# Variants of a nanobody against an archaeal TPR repeat-containing protein

Target, a TPR repeat-containing protein from Archaea: MNMTAIKNTPIKRVARSQDNPNFIKMYHGNLEIMVPRKIFKNGTSEFNDEEMEKFLSIIKSRYPWLSVYALDEIKKGAVEAMKDHIERSKTTPQRARDYMNSGKNQEALRILEEYLVDNEDDADAWYVTAEVLFKLKRQEEGFKAMNYAKSLPKKGH

Starting nanobody, numbered sequentially along the chain: EVQLVESGGGVVQPGGSLRLSCAASGFTFRLYNLYWYRQAAGIERELIASIDKHGNANYVDSVKGRFTISRDNSENTMYLQMNSLRAEDTGLYYCAARHKLRLGIFEGSGKIYWGQGTLVTVSS

In silico complex, binder last:
């Protein structure tokens, strides 16, 4: 969704979070707050301090009755909303890496197999497959996966 | 251990029907492409129908409109419904399975598995 178009779009059509990629939704009590993703460092739940301060200034202006306690709770809620968003946005290769890091290597391999039958050109998924195979001490198969991944088209070439 | 077991063959009159089954075990059935082959006396084994993991079927011209391939992933079974049978359909029918991924790193990938065959005879 183009965020520029949101400025002129009816609120009720864009209120659902799946049509607003630059924002995540949170609640403070009954108050619905649209949290700009830019208040976080790219791909994390760590604050970009400058953008976080701008966000809190907007919230305080919009809801001037909110206490310092309430603003702190909103900061905490924004972090939790971003953590939840990151978890729900994970790709299958990312979930496989989580299984692998938890010692669940066979589970990682199983979900990679199911993913790869429909995503055979996903080089990252093949690299994760190789890594899982190396952890399982299946070195020959790991090298097959790695070499296949290298043969796939690379970004920027 | 990978197994493919055909059943449902038999003797039938021209114009009759038969339903072949291929029961599979020892691999993750839903990830495989499946095939029916037939072999008549003195002739090489020929592919007659295929069905991919998504259920998309293909047929050779000689069986189009008469044969229907299908799969039931919950029962790990493939079927061939054969209607309007002709004497030329007589032969040994084999099921086959091949993992979608050709790399030999997932169990069963990189090879094709065959059943032992079931005999279909079309005669009066």
């Amino acid at each position: 969704m183009n965020m520029t178009a949101i400025k002129n779009t009816p609120i009720k059509r864009v209120a659902r979070s799946q049509d607003n990629p630059n924002f995540i939704k949170m609640y403070h009590g009954n108050l619905e707050i649209m949290v700009p993703r830019k208040i976080f460092k790219n791909g994390t739940s760590e604050f970009n301090d400058e953008e976080m301060e701008k966000f809190l200034s907007i919230i305080k202006s919009r809801y001037p009755w909110l206490s310092v306690y309430a603003l702190d709770e909103i900061k905490k809620g924004a972090v939790e909303a971003m953590k939840d968003h990151i978890e729900r946005s994970k790709t299958t290769p990312q979930r496989a890496r989580d299984y692998m890091n938890s010692g669940k290597n066979q589970e990682a391999l199983r979900i990679l197999e199911e993913y790869l039958v429909d995503n055979e050109d996903d080089a990252d998924a093949w690299y994760v497959t190789a890594e899982v195979l190396f952890k399982l001490k299946r070195q020959e198969e790991g090298f097959k996966a790695m070499n296949y991944a290298k043969s796939l088209p690379k970004k920027g070439h | 251990e990978v197994q493919l077991v055909e059943s449902g063959g038999g003797v039938v009159q021209p114009g009759g029907s038969l339903r072949l089954s291929c029961a599979a075990s020892g691999f993750t059935f839903r990830l495989y492409n499946l095939y029916w082959y037939r072999q008549a006396a003195g002739i090489e084994r020929e592919l007659i129908a295929s069905i991919d993991k998504h259920g998309n079927a293909n047929y050779v011209d000689s069986v189009k409109g008469r044969f229907t391939i299908s799969r039931d992933n919950s029962e790990n079974t493939m079927y061939l419904q054969m209607n309007s049978l002709r004497a030329e359909d007589t032969g040994l029918y084999y099921c086959a399975a091949r993992h979608k991924l050709r790399l030999g790193i997932f169990e069963g990938s990189g090879k094709i598995y065959w059943g032992q065959g079931t005999l279909v005879t079309v005669s009066s």

All structures and all effects of sequence changes were predicted computationally rather than measured.

## Step 1. F106T

As a result of F106T in CDR3, predicted affinity toward the target dropped. The binder's Phe106 had rested against target Glu113, Leu116 and Trp126, whereas the variant could not be placed reliably. Small, polar threonine probably could not cover the same surface. The starting design remained the running best.

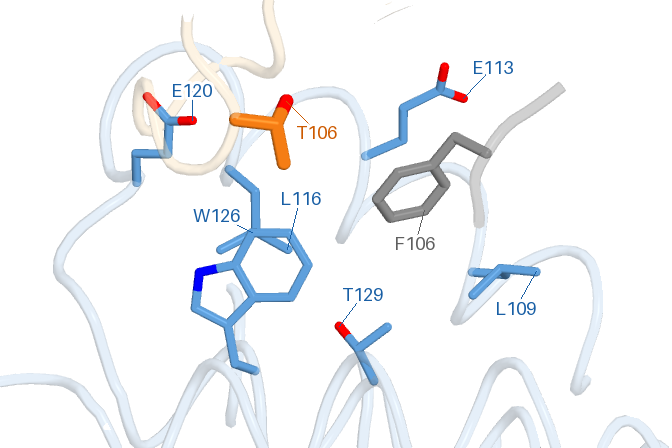
F106T laid onto the earlier design's pose, with the old side chain in gray, the new one in orange and target residues, including Glu113, Leu116 and Trp126, in blue. The close-ups each come from a single predicted structure, whose polar contacts are dashed; some don't hold up in repeat predictions, and the text doesn't count them.

## Step 2. K53H

For the K53H variant, predicted affinity rose relative to the running best. In CDR2, Lys53 had touched target Val117 and formed a salt bridge with Asp118, while His53 hydrogen-bonded to that aspartate. The shorter, less flexible side chain may have suited the spacing better. The swap was carried forward.

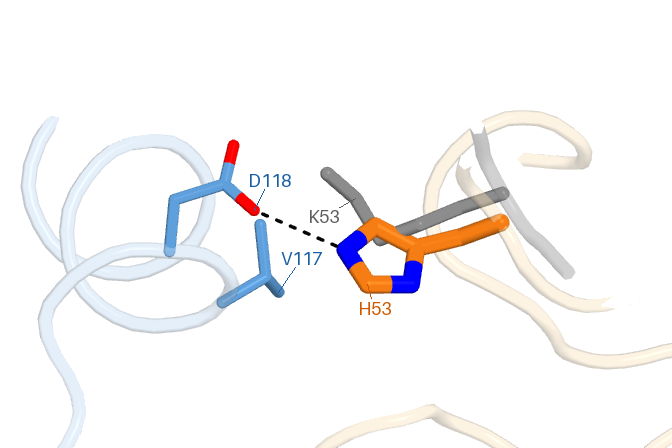
K53H beside target Val117 and Asp118.

## Step 3. R30H

With R30H in place, the binder roughly matched the running best in predicted binding. This CDR1 position exchanged a salt bridge to target Glu114 for a hydrogen bond and close contact with the same residue, apparently an even trade. Arg30 was retained.

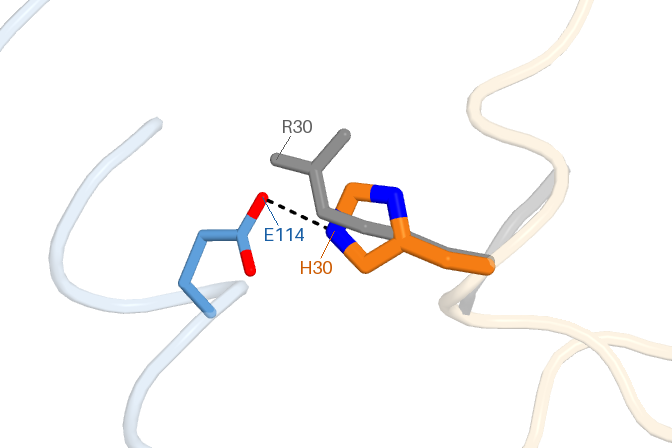
R30H beside target Glu114.

## Step 4. F106M

Here F106M was examined, and it diminished predicted binding. The ring's contacts with target Glu113, Leu116 and Trp126 gave way to an uncertain binding mode. Because methionine is also nonpolar, hydrophobicity alone seemed insufficient at this position. The swap was dropped.

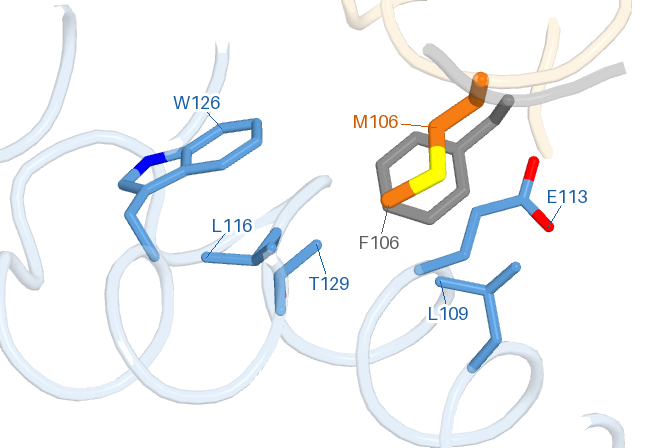
F106M near target Glu113, Leu116 and Trp126.

## Step 5. H54K

The H54K swap in CDR2 was a predicted improvement on the running best. His54 had hydrogen-bonded to target Asp118, which Lys54 only grazed, so direct contacts did not explain the gain. Added positive charge near an acidic stretch of the target may have helped. The swap was carried forward alongside K53H.

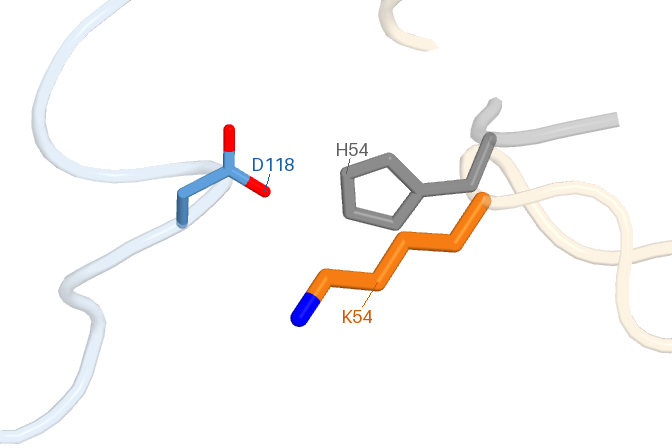
H54K beside target Asp118.

## Step 6. L101F

Our calculations indicated that L101F in CDR3 strongly disfavored complex formation. Like leucine, phenylalanine lay against target Leu116, Val117, Glu120 and Trp126. Elsewhere, however, binder His53 lost its hydrogen bond to target Asp118, and binder Leu103 and Ile105 parted from target Trp126 and Leu133, respectively. The larger ring may have displaced the surrounding interface. Leu101 was retained.

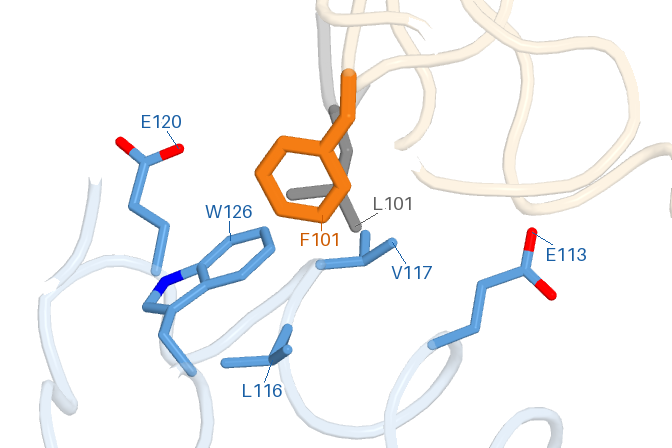
L101F among target Leu116, Val117, Glu120 and Trp126.

## Step 7. F106M

As a result of F106M, now in the Lys54 background, much predicted affinity was lost. Here Phe106 had contacted target Leu109, Glu113, Leu116 and Trp126, but methionine reached only Leu109 and Glu113. Binder Ile105 also left target Leu133. A new salt bridge from binder Lys54 to target Asp118 and closer contact between binder His99 and target Glu113 evidently did not compensate, and the running best stood.

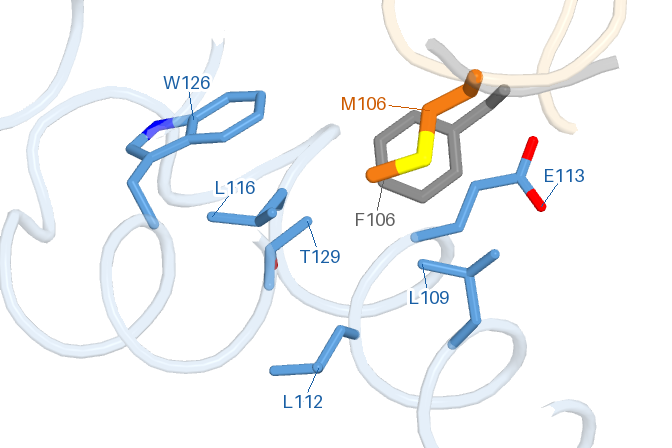
F106M with target Leu109, Glu113, Leu116 and Trp126.

## Step 8. H99R

For the H99R variant, computed affinity fell far below that of the running best. His99 in CDR3 had hydrogen-bonded to target Glu113, and with arginine no dependable complex emerged. Despite its complementary charge, arginine may have been too long for the space. His99 was kept.

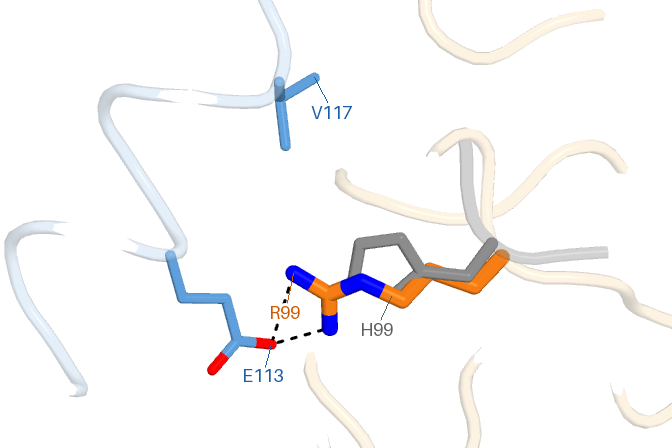
H99R near target Glu113 and Val117.

## Step 9. N58G and F106M

With N58G and F106M in place, the binder was predicted to underperform the running best by a wide margin. Position 58 in CDR2 made no persistent target contact before or after. Met106 again missed target Leu116 and Trp126, while binder His99 settled against target Glu113 and binder Ile105 left target Leu133. The resemblance to step 7 suggested that F106M sufficed to explain the loss. Neither swap was kept.

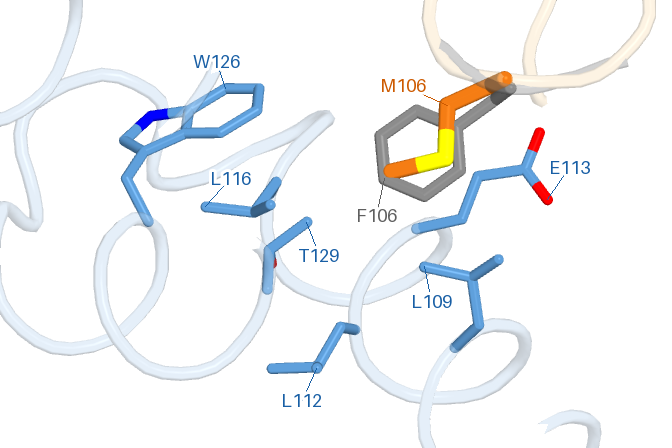
F106M amid target Leu109, Glu113, Leu116 and Trp126.

## Step 10. L101R

When L101R was examined, modelled binding was greatly diminished. Leu101 had nestled among target Leu116, Val117, Glu120 and Trp126, but the variant had no well-defined placement. Burying a charge in this largely nonpolar patch was probably costly, even with a glutamate nearby. The swap was discarded.

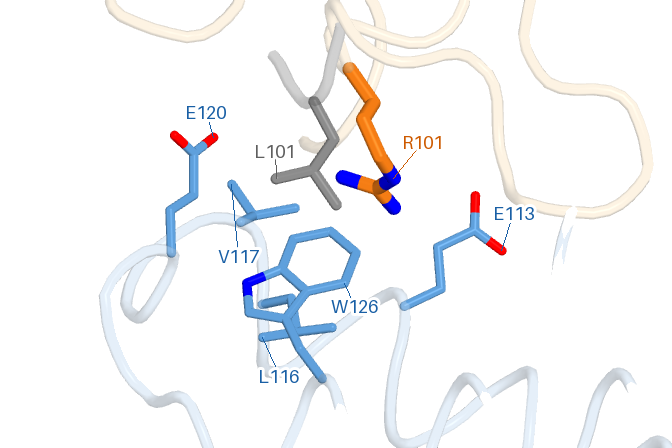
L101R among target Leu116, Val117, Glu120 and Trp126.

## Step 11. N58T

The N58T swap gave essentially no predicted change from the running best. Neither asparagine nor threonine engaged the target consistently, which likely explained the tolerance at this CDR2 position. Asn58 was retained.

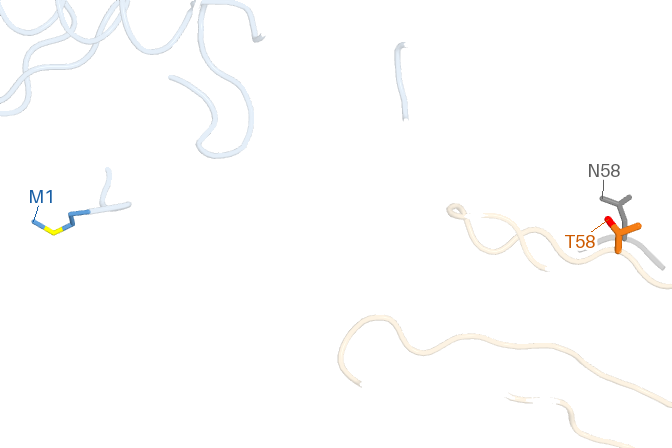
N58T with target Met1.

## Step 12. L101S

Our calculations indicated that L101S heavily disfavored complex formation. Leucine's fit against target Leu116, Val117, Glu120 and Trp126 was replaced by an unresolved arrangement. Serine was presumably too small and polar to fill the site, and the running best was unchanged.

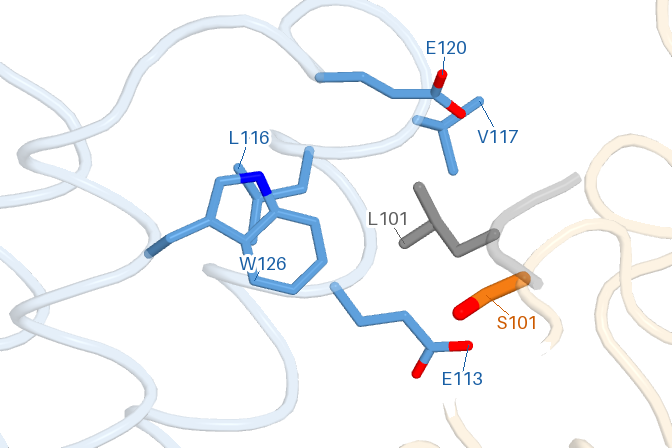
L101S near target Leu116, Val117, Glu120 and Trp126.

## Step 13. A57Y and L101R

As a result of A57Y and L101R together, predicted affinity declined steeply. Ala57 in CDR2 had made no lasting target contact, whereas Leu101 had occupied the patch around target Leu116 and Trp126. The variant could not be positioned with confidence. L101R alone had behaved likewise, so the tyrosine offered no evident rescue and its own effect remained unknown. Both swaps were dropped.

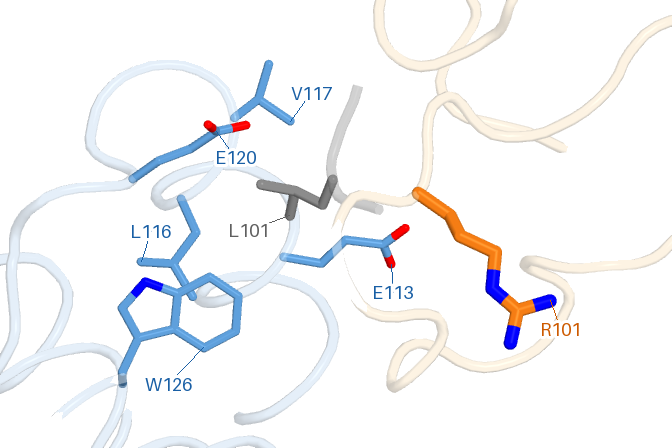
L101R with target Leu116, Val117, Glu120 and Trp126.

## Step 14. L101T

For the L101T variant, expected affinity fell sharply relative to the running best. Thr101 still met target Val117 and Glu120 but no longer reached Leu116 or Trp126, suggesting that leucine's nonpolar reach mattered. Binder Phe106 gained contact with target Thr129, while binder Ile105 lost target Leu133. Leu101 stayed.

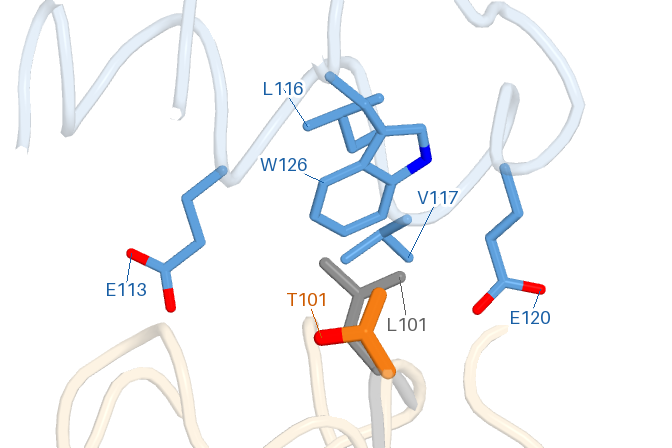
L101T among target Leu116, Val117, Glu120 and Trp126.

## Step 15. I105V and I112E

With I105V and I112E in place in CDR3, the binder outperformed the running best in predicted binding. Val105 preserved the backbone hydrogen bond to target Arg138 and the contacts with Glu141 and Lys144, but gave up Leu133 and Ala145. Binder Leu103 newly touched target Lys144, and binder Phe106 reached target Thr129. Binder position 112 had no stable target contact with either side chain.

The smaller valine may have let the loop settle differently, or the glutamate may have acted indirectly. Neither swap was tested alone, so the gain could not be assigned. Both were carried forward.

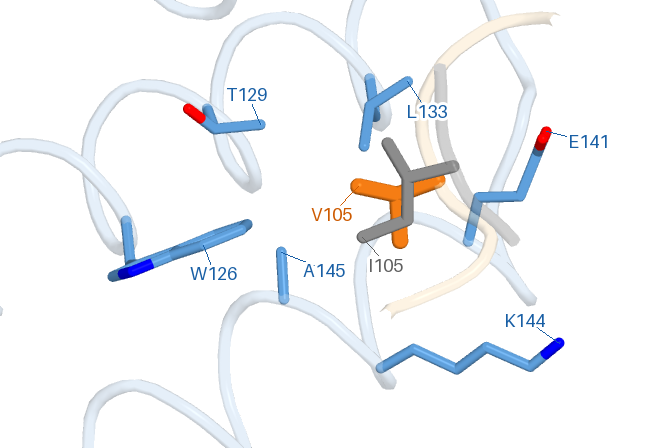
I105V near target Leu133, Glu141, Lys144 and Ala145.

## Step 16. L103R and F106S

Here L103R and F106S were examined together, and predicted binding was severely diminished. In CDR3, Leu103 had leaned on target Trp126, Lys144 and Tyr148, and Phe106 on target Glu113, Leu116, Trp126 and Thr129. The variant yielded no trustworthy arrangement. Loss of nonpolar cover over the tryptophan was a plausible cause, although the swaps' effects could not be separated. Neither was kept.

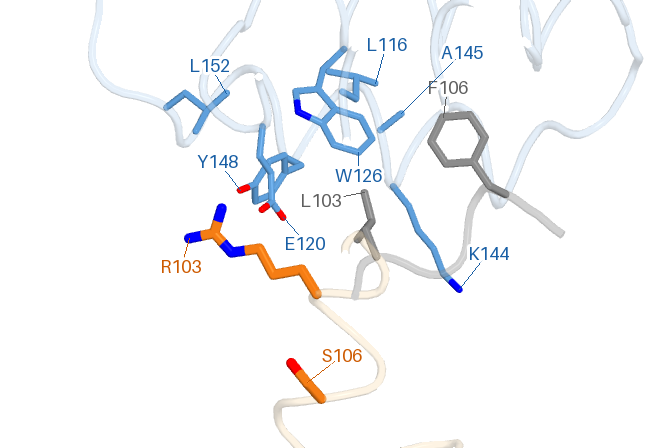
L103R and F106S laid onto the earlier design's pose, with target Leu116, Trp126, Lys144 and Tyr148.

## Step 17. K100M

The K100M swap in CDR3 was a predicted regression from the running best. Methionine preserved lysine's contact with target Val117 but could not form its salt bridge to Glu120, which pointed to a contribution from the charged tip. Lys100 was retained.

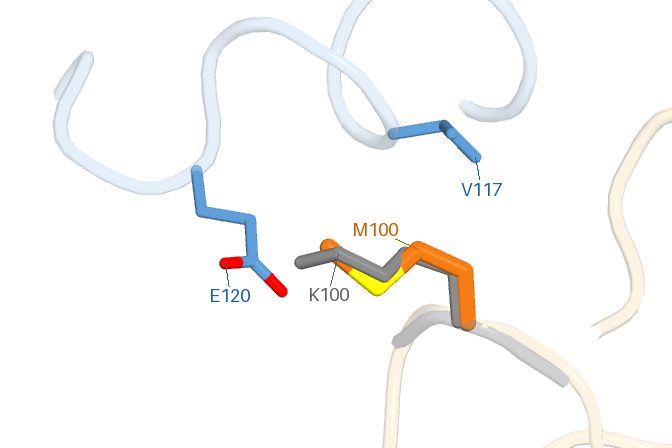
K100M beside target Val117 and Glu120.

## Step 18. F106L

Our calculations indicated that F106L strongly disfavored complex formation. Leucine maintained contact with target Glu113 and Thr129 but, like methionine, missed Leu116 and Trp126, which again suggested a need for the broad aromatic ring. Binder Leu103 also lost target Lys144, while binder Lys54 gained a salt bridge to target Asp118. The swap was not adopted.

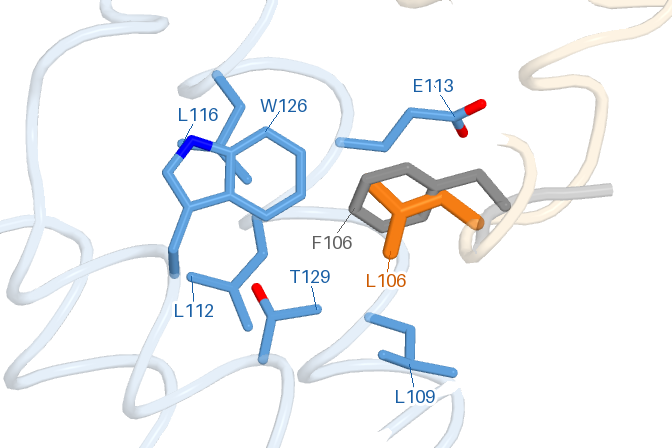
F106L among target Glu113, Leu116, Trp126 and Thr129.

## The best design and the target's preferences

The best design overall came from step 15 and carried K53H, H54K, I105V and I112E. It ranked far above the start in predicted binding, and its interface was modelled with moderate confidence.

Final sequence: EVQLVESGGGVVQPGGSLRLSCAASGFTFRLYNLYWYRQAAGIERELIASIDHKGNANYVDSVKGRFTISRDNSENTMYLQMNSLRAEDTGLYYCAARHKLRLGVFEGSGKEYWGQGTLVTVSS

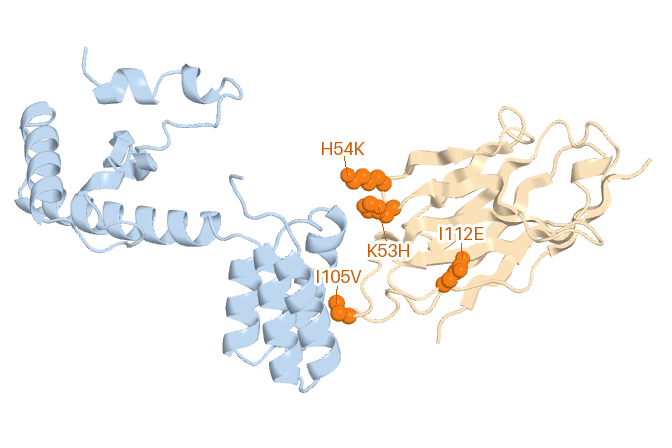
The whole final complex, with the target in pale blue, the binder in pale orange and the side chains that differ from the start as orange spheres.

The predictions favored a nonpolar CDR3 core over target Leu116 and Trp126, carried by binder Leu101 and Phe106. Shape appeared to matter as much as hydrophobicity: leucine at 101 outranked phenylalanine, arginine, serine and threonine, and phenylalanine at 106 outranked methionine, leucine and threonine. Binder Leu103 extended this core toward target Tyr148, and binder Val105 held a backbone hydrogen bond to target Arg138, although both positions were varied only in paired swaps.

Around the core, the predictions favored hydrogen-bonding or positive side chains facing the target's acidic residues. These were histidine at binder position 99 for Glu113, arginine or histidine at 30 for Glu114, histidine at 53 and lysine at 54 near Asp118, and lysine at 100 for Glu120. Binder Leu31 also lay against target Glu113, Glu114 and Val117 but was never varied, while position 58 tolerated threonine.

By these predictions, the changes to avoid were shrinking, enlarging or charging binder position 101, removing the ring at 106, placing arginine at 99 and removing the charge at 100. Extra contacts at the polar rim did not rescue variants whose core had lost its fit against target Leu116 and Trp126.